Engineer: The target is a phage-related lytic exoenzyme from Bacillus, or possibly one domain of it.

Target sequence: MSVCDYKKLPRKIEPLVTPFTFHDSVTEVGEGEKFIVESHRTLTVEITGDCTSREVKFFTVTQNGKKIALEGINTSNHMFGASTLGIDEIWEFDIAGKTAVLLEVTKINGGSITIKGNAVT

Starting minibinder: SREFLERVEREAKELADRLLEFLRENPELIREIFQFIKEYMKKIEEYKQGKITEDELRRIVFHLKARGEEIMSQ

Co-folded model of the target and the binder:
Amino acid sequence: MSVCDYKKLPRKIEPLVTPFTFHDSVTEVGEGEKFIVESHRTLTVEITGDCTSREVKFFTVTQNGKKIALEGINTSNHMFGASTLGIDEIWEFDIAGKTAVLLEVTKINGGSITIKGNAVT
Amino acid sequence: SREFLERVEREAKELADRLLEFLRENPELIREIFQFIKEYMKKIEEYKQGKITEDELRRIVFHLKARGEEIMSQ
């Protein structure tokens, strides 16, 4: 009888980190690039830029293409939301089981915005 | 009191920061961590709205802090 069967060590699965660019120095509104979630569980997003005002709305996209609000947490103030008006923010999202993610720029003035993320399995 | 609320909010922020850092190495816990942070902040808001007393919040926060440590010790 194997003693290992009763005191099984946790399986160590090294997580895959996938960098992704949703928007790269854009100056106009738009949906940006769509991230296909696959087996990823978390998404950490950095919103940066020199724009003087902006609005970003967060969506999951269904297999049929429907956009549904995606809630995340602002890591600086720990507030949950499906959108932000802020800049120089880092957000965390639970994306497990979702099909795809869009981070849509719905307003932007006075400069550019870059939105990049790291998704983790 | 104001001093009590300031301490509770600071402690909640510090624990939330630790949980979010813990999440980076334990992505499978994201739903549990999000639900926990949401509950913690909700209780602080209920106190600010007068729905629970300072003594009630003190007891709740004591147990929430213990739960937060349990999540990170899993």
């Amino acid at each position: 009888m194997s003693v290992c069967d009763y005191k099984k060590l946790p399986r160590k699965i090294e997580p895959l980190v996938t960098p992704f660019t949703f928007h790269d120095s854009v100056t106009e509104v738009g949906e940006g690039e769509k991230f296909i979630v696959e087996s990823h569980r978390t998404l950490t997003v950095e919103i940066t830029g020199d724009c003087t005002s902006r609005e970003v709305k967060f969506f999951t996209v269904t297999q049929n293409g429907k956009k549904i609000a995606l809630e995340g947490i602002n890591t600086s103030n720990h507030m949950f939301g499906a959108s932000t008006l802020g800049i120089d923010e880092i957000w965390e999202f639970d994306i497990a089981g979702k099909t795809a993610v869009l981070l849509e720029v719905t307003k932007i003035n006075g400069g550019s915005i870059t939105i990049k993320g790291n998704a983790v399995t | 009191s104001r001093e009590f609320l300031e301490r509770v909010e600071r402690e909640a922020k510090e624990l939330a920061d630790r949980l979010l850092e813990f999440l980076r190495e334990n992505p499978e816990l994201i739903r549990e961590i999000f639900q926990f942070i949401k509950e913690y902040m909700k209780k602080i808001e209920e106190y600010k709205q007068g729905k629970i007393t300072e003594d009630e919040l003190r007891r709740i926060v004591f147990h929430l802090k213990a739960r937060g440590e349990e999540i990170m010790s899993q």

Analyst: All the complexes are computed models, so structures and binding outcomes alike are predictions rather than measurements.

Engineer: Does the binder with Ala16Phe and Phe34Arg bind better or worse than the starting design, our first reference?

Analyst: Worse; predicted binding drops. Phe34, on the binder's second helix, lies against the target's Ile73, Phe80, Glu92, Phe93 and Asp94. Arginine keeps only Phe80 of these and adds a salt bridge to target Glu71, which probably cannot repay the lost packing. On the first helix, Phe16 touches target His78 as alanine does.

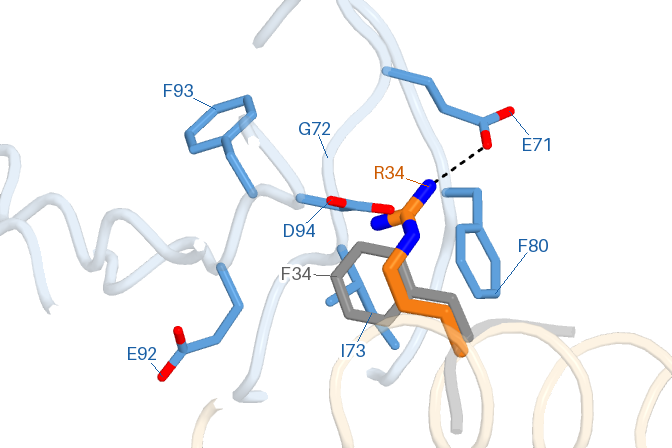
Phe34Arg near target Glu71, Ile73, Phe80 and Phe93, with the old side chain gray, the new one orange and target residues blue. Dashes in these pictures mark polar contacts in a single prediction; the text goes by what most predictions agree on, which may be fewer bonds.

Engineer: Do Lys13Tyr, Leu23His and Lys38Met leave affinity intact?

Analyst: No, predicted affinity drops sharply. In the reference, binder Lys13 touches target His78, Leu23 grazes the surface, and Lys38 rests on target Phe80 while pairing with Glu71. Methionine cannot form that salt bridge, a possible cost, but the variant has no reliable placement in which to check.

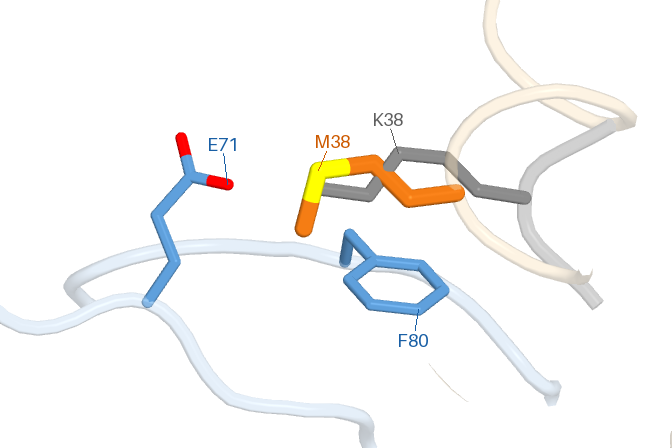
Lys38Met beside target Glu71 and Phe80.

Engineer: Would a variant with Glu28Tyr and Ile30Arg bind less well than the reference?

Analyst: No, about as well in the prediction, so the reference stays. On the second helix, Arg30 keeps isoleucine's contacts with target Thr42 and Asp94, reaches Arg41 and Ala96, and forms a salt bridge with Asp94. In the binder's loop, Tyr28 largely gives up glutamate's contact with target Arg41. Gains and losses may cancel.

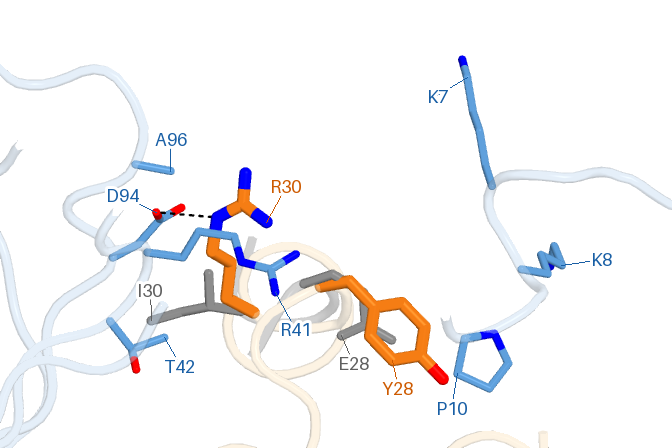
Ile30Arg and Glu28Tyr near target Arg41, Thr42, Asp94 and Ala96.

Engineer: Is complex formation favored or disfavored by Lys13His, Ile30Asn and Ile37Pro?

Analyst: Strongly disfavored, in the model. His13 gains a hydrogen bond to target His78, and Asn30 gains one to target Asp94 but loses Thr42. Pro37 touches target Ile73 and Phe80 just as isoleucine does. However, proline lacks the backbone hydrogen a helix uses, so it may destabilize the second helix.

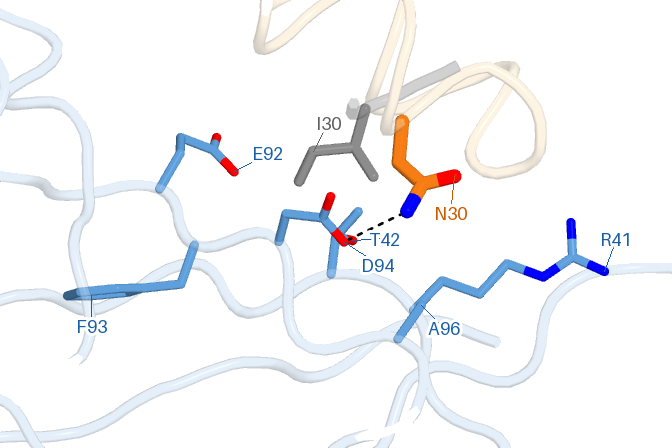
Ile30Asn beside target Thr42 and Asp94.

Engineer: I'm deciding whether to order the variant with Lys13Glu and Phe34Val. Does it bind better or worse?

Analyst: Much worse, according to the prediction. No dependable bound arrangement emerges. Valine is short and a poor helix former, so it may fail to cover Phe34's patch around target Phe80, though the change facing target His78 could also matter.

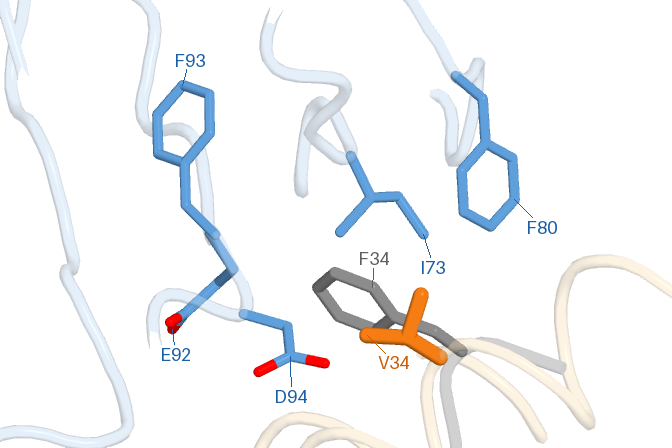
Phe34Val near target Ile73, Phe80 and Phe93.

Engineer: Does affinity survive Leu20Gln with Ile37Lys?

Analyst: No, computed affinity falls steeply. Leu20, on the first helix, sits against target Ile73 and Thr75; glutamine loses Ile73 and hydrogen-bonds to target Glu92. Lys37 retains target Ile73 and Phe80 and adds a hydrogen bond to His78. Pulling these polar groups out of water may cost more than their new bonds return.

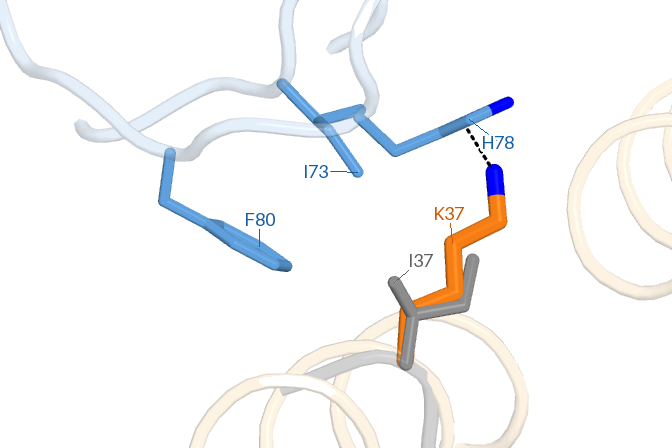
Ile37Lys among target Ile73, His78 and Phe80.

Engineer: Would Leu20Val with Met41Leu bind less well?

Analyst: Yes, it is predicted to bind far less well. The shorter Val20 keeps target Thr75 but loses Ile73, while position 41, on the binder's second helix, switches from target His78 to Phe80. Both mutations preserve hydrophobic character, which suggests that reach and shape matter too.

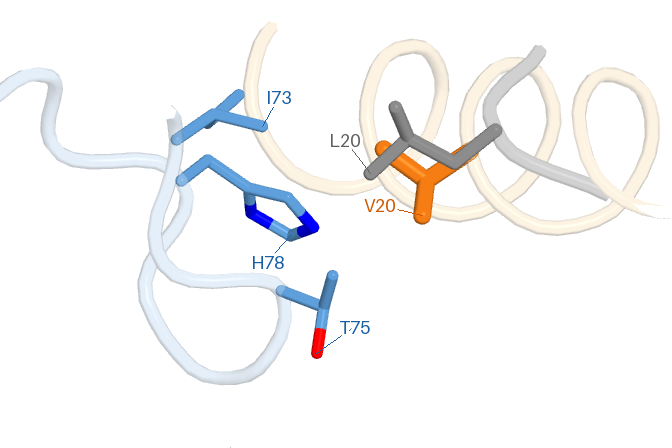
Leu20Val near target Ile73, Thr75 and His78.

Engineer: Do Ala16Thr, Arg24Ala and Ile30Met favor or disfavor the complex?

Analyst: They heavily disfavor it in the prediction. In the reference, binder Ala16 meets target His78, Arg24 brushes target Glu92, and Ile30 lies on target Thr42 and Asp94. The variant's placement is too uncertain for contacts to explain the loss.

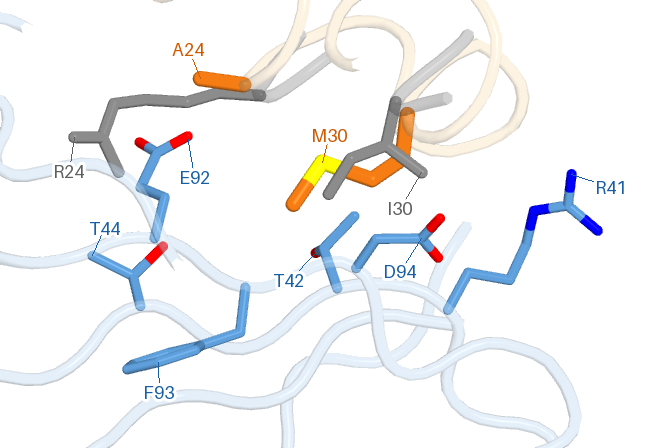
Ile30Met and Arg24Ala near target Thr42, Glu92 and Asp94.

Engineer: Would Lys13Ser with Arg31Ser give me a better or worse binder?

Analyst: Better; predicted binding improves, and this becomes the reference. Where Lys13 simply rests against target His78, the small serine makes a hydrogen bond. Binder position 31 only skims target Asp94 before and after, while binder Leu23 settles onto target Thr42. The new contacts may help, but neither mutation is tried alone.

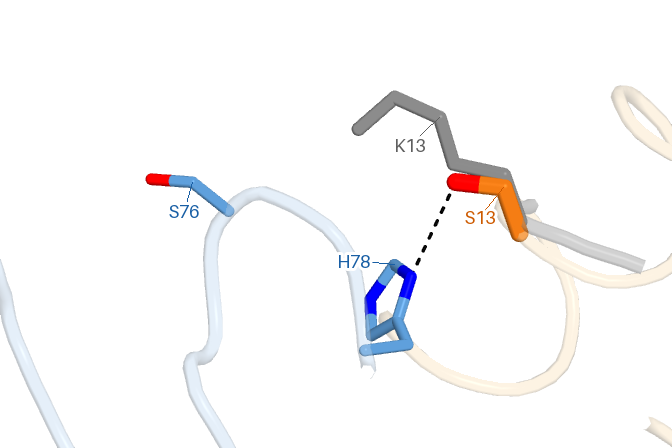
Lys13Ser beside target Ser76 and His78.

Engineer: On that new reference, do Ser13His, Leu20Tyr and Glu28Trp leave affinity intact?

Analyst: No, modeled affinity drops a long way. His13 loses serine's hydrogen bond to target His78, and Trp28 loses the salt bridges that Glu28 makes to target Lys12 and Arg41 in this reference. Tyr20 reaches further and hydrogen-bonds to target His78, but binder Asp17 loses its own bond there and Ile37 leaves target Phe80. The larger ring may be displacing its neighbors.

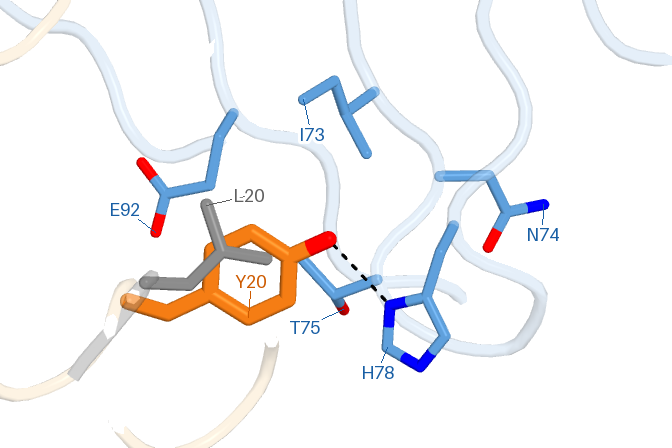
Leu20Tyr among target Ile73, Thr75, His78 and Glu92.

Engineer: Would Leu20Ile, Leu23Phe and Pro27Ile weaken binding?

Analyst: Yes, a large loss is predicted. In the reference, Leu20 meets target Ile73 and Thr75, Leu23 meets target Thr42, and the loop's Pro27 meets target Val120 and Thr121. The variant cannot be placed with confidence, so a poorer fit or a looser loop is only a guess.

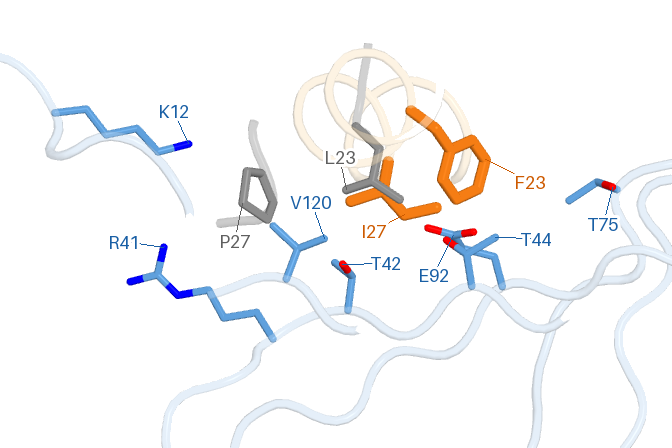
Pro27Ile and Leu23Phe near target Thr42 and Val120, with the variant laid onto the earlier design's pose.

Engineer: Is complex formation helped or hindered by Ala16Lys and Leu20Asp?

Analyst: Greatly hindered, by the prediction. There is no trustworthy bound structure to inspect. Both mutations put charges where nonpolar side chains meet the target, at its His78 and its Ile73 and Thr75, and burying those charges would probably be costly.

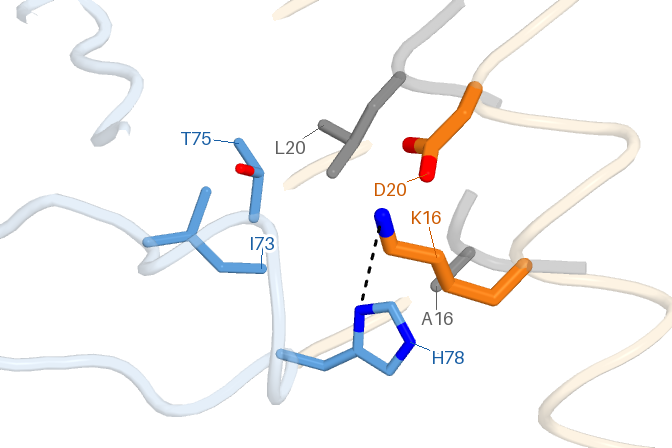
Leu20Asp and Ala16Lys near target Ile73, Thr75 and His78.

Engineer: If I order Asp17Tyr, Glu28Ile and Phe34Lys together, should I expect better or worse binding?

Analyst: Expect much worse. The model finds no convincing placement, but the mutations remove the side chains that hydrogen-bond to target His78, pair with target Lys12 and Arg41, and cover the patch around target Phe80. Any of these losses could contribute.

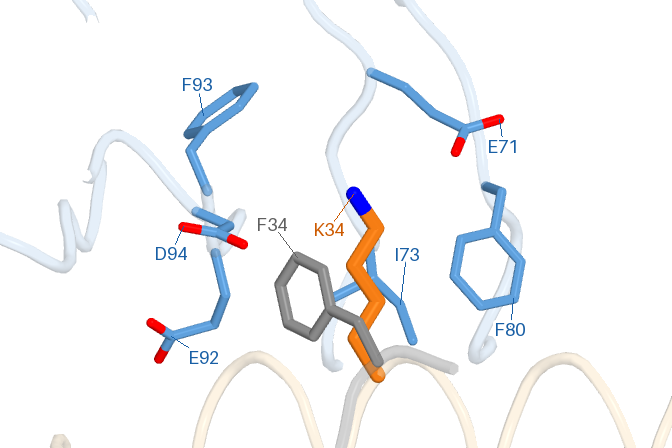
Phe34Lys near target Glu71, Ile73, Phe80 and Phe93.

Engineer: Is affinity preserved with Leu23Ser, Pro27Gln and Ile30Gly?

Analyst: No, predicted affinity is far lower. Gln27 keeps proline's contacts and adds a hydrogen bond to target Thr42, but Ser23 and Gly30 give up the packing against Thr42, and Gly30 also leaves target Asp94. Lost nonpolar bulk probably hurts, and glycine may loosen the second helix.

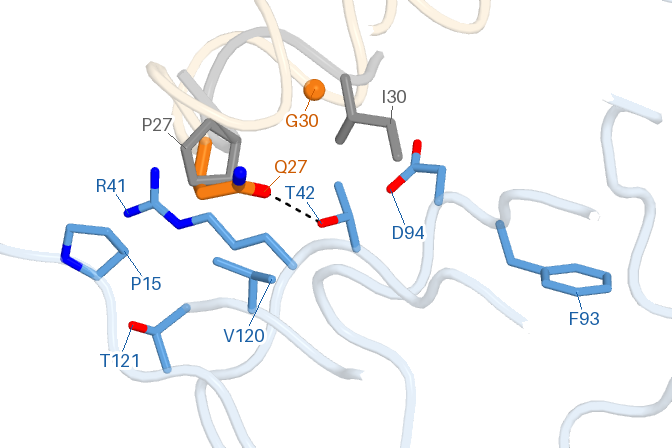
Pro27Gln and Ile30Gly near target Thr42, Asp94, Val120 and Thr121.

Engineer: Would the variant with Glu28His, Phe34Leu and Leu57Met bind less well than the reference?

Analyst: No, it is predicted to bind better, and it becomes the reference. Leu34 retains only target Phe80 from phenylalanine's patch. His28 touches target Arg41 without glutamate's salt bridges, and position 57, on the third helix, has no stable target contact either way. Binder Ile30 gains target Arg41 and Phe93, while Ser13 loses its hydrogen bond. Leucine may let the helix seat differently, but the contacts do not readily explain the gain.

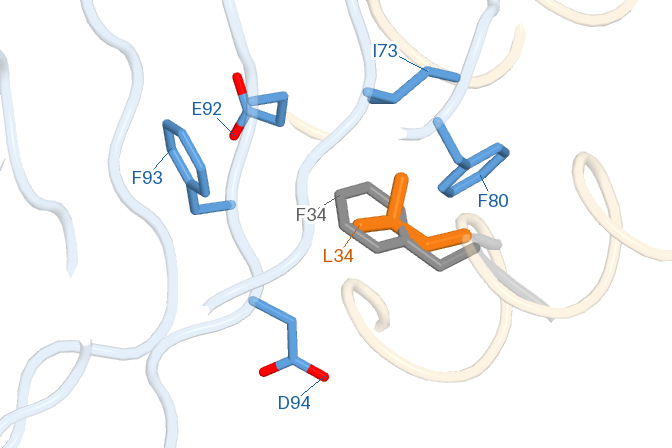
Phe34Leu near target Ile73, Phe80 and Phe93.

Engineer: From there, is the complex favored or disfavored by Arg24His, Ile30Met and Phe62Ala?

Analyst: Strongly disfavored in the model. His24 gains a hydrogen bond to target Glu92, which binder Leu23 no longer touches, and Met30 trades target Arg41 for Glu92. Binder position 62 has no lasting target contact, so removing its ring might instead weaken the binder's fold. This round cannot separate those effects.

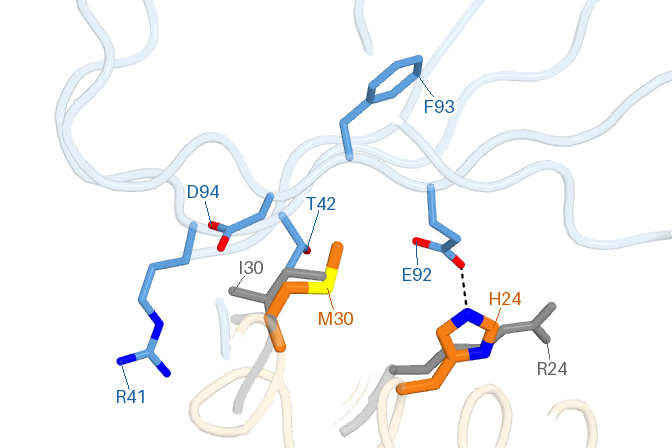
Ile30Met and Arg24His near target Arg41, Thr42, Glu92 and Asp94.

Engineer: Which design is best overall?

Analyst: The one carrying Lys13Ser, Glu28His, Arg31Ser, Phe34Leu and Leu57Met. It is predicted to bind far better than the start, with a confidently modeled interface.

Final sequence: SREFLERVEREASELADRLLEFLRENPHLISEILQFIKEYMKKIEEYKQGKITEDEMRRIVFHLKARGEEIMSQ

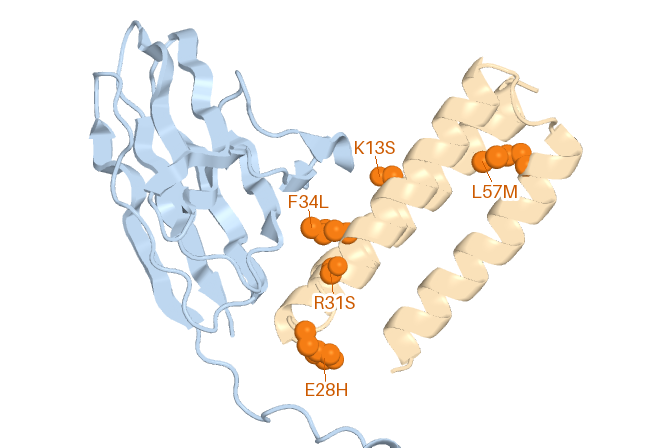
The final complex, with the target pale blue, the binder pale orange and side chains that differ from the start as orange spheres.

Engineer: What does this target want from a binder?

Analyst: The predictions favor a well-fitted, mostly nonpolar face against its strands. The binder's first helix places small Ala16 on target His78, Leu20 on target Thr75, and Leu23 on target Thr42 and Glu92. The second places Ile30 around target Thr42 and Phe93, Leu34 and Ile37 on target Phe80, and Met41 on target His78. Between them, Pro27 and His28 meet target Arg41. Polar anchors come from acidic Asp17, bonded to target His78, and basic Lys38, paired with target Glu71.

They also favor keeping leucine at binder position 20, since every variant replacing it fares far worse. Position 34 accepts leucine or phenylalanine, and position 30 isoleucine or, in one combination, arginine. They argue against proline or glycine in the contacting helices, and against trading nonpolar packing for an extra hydrogen bond or salt bridge. Because the mutations always come in groups, each of these preferences remains an inference.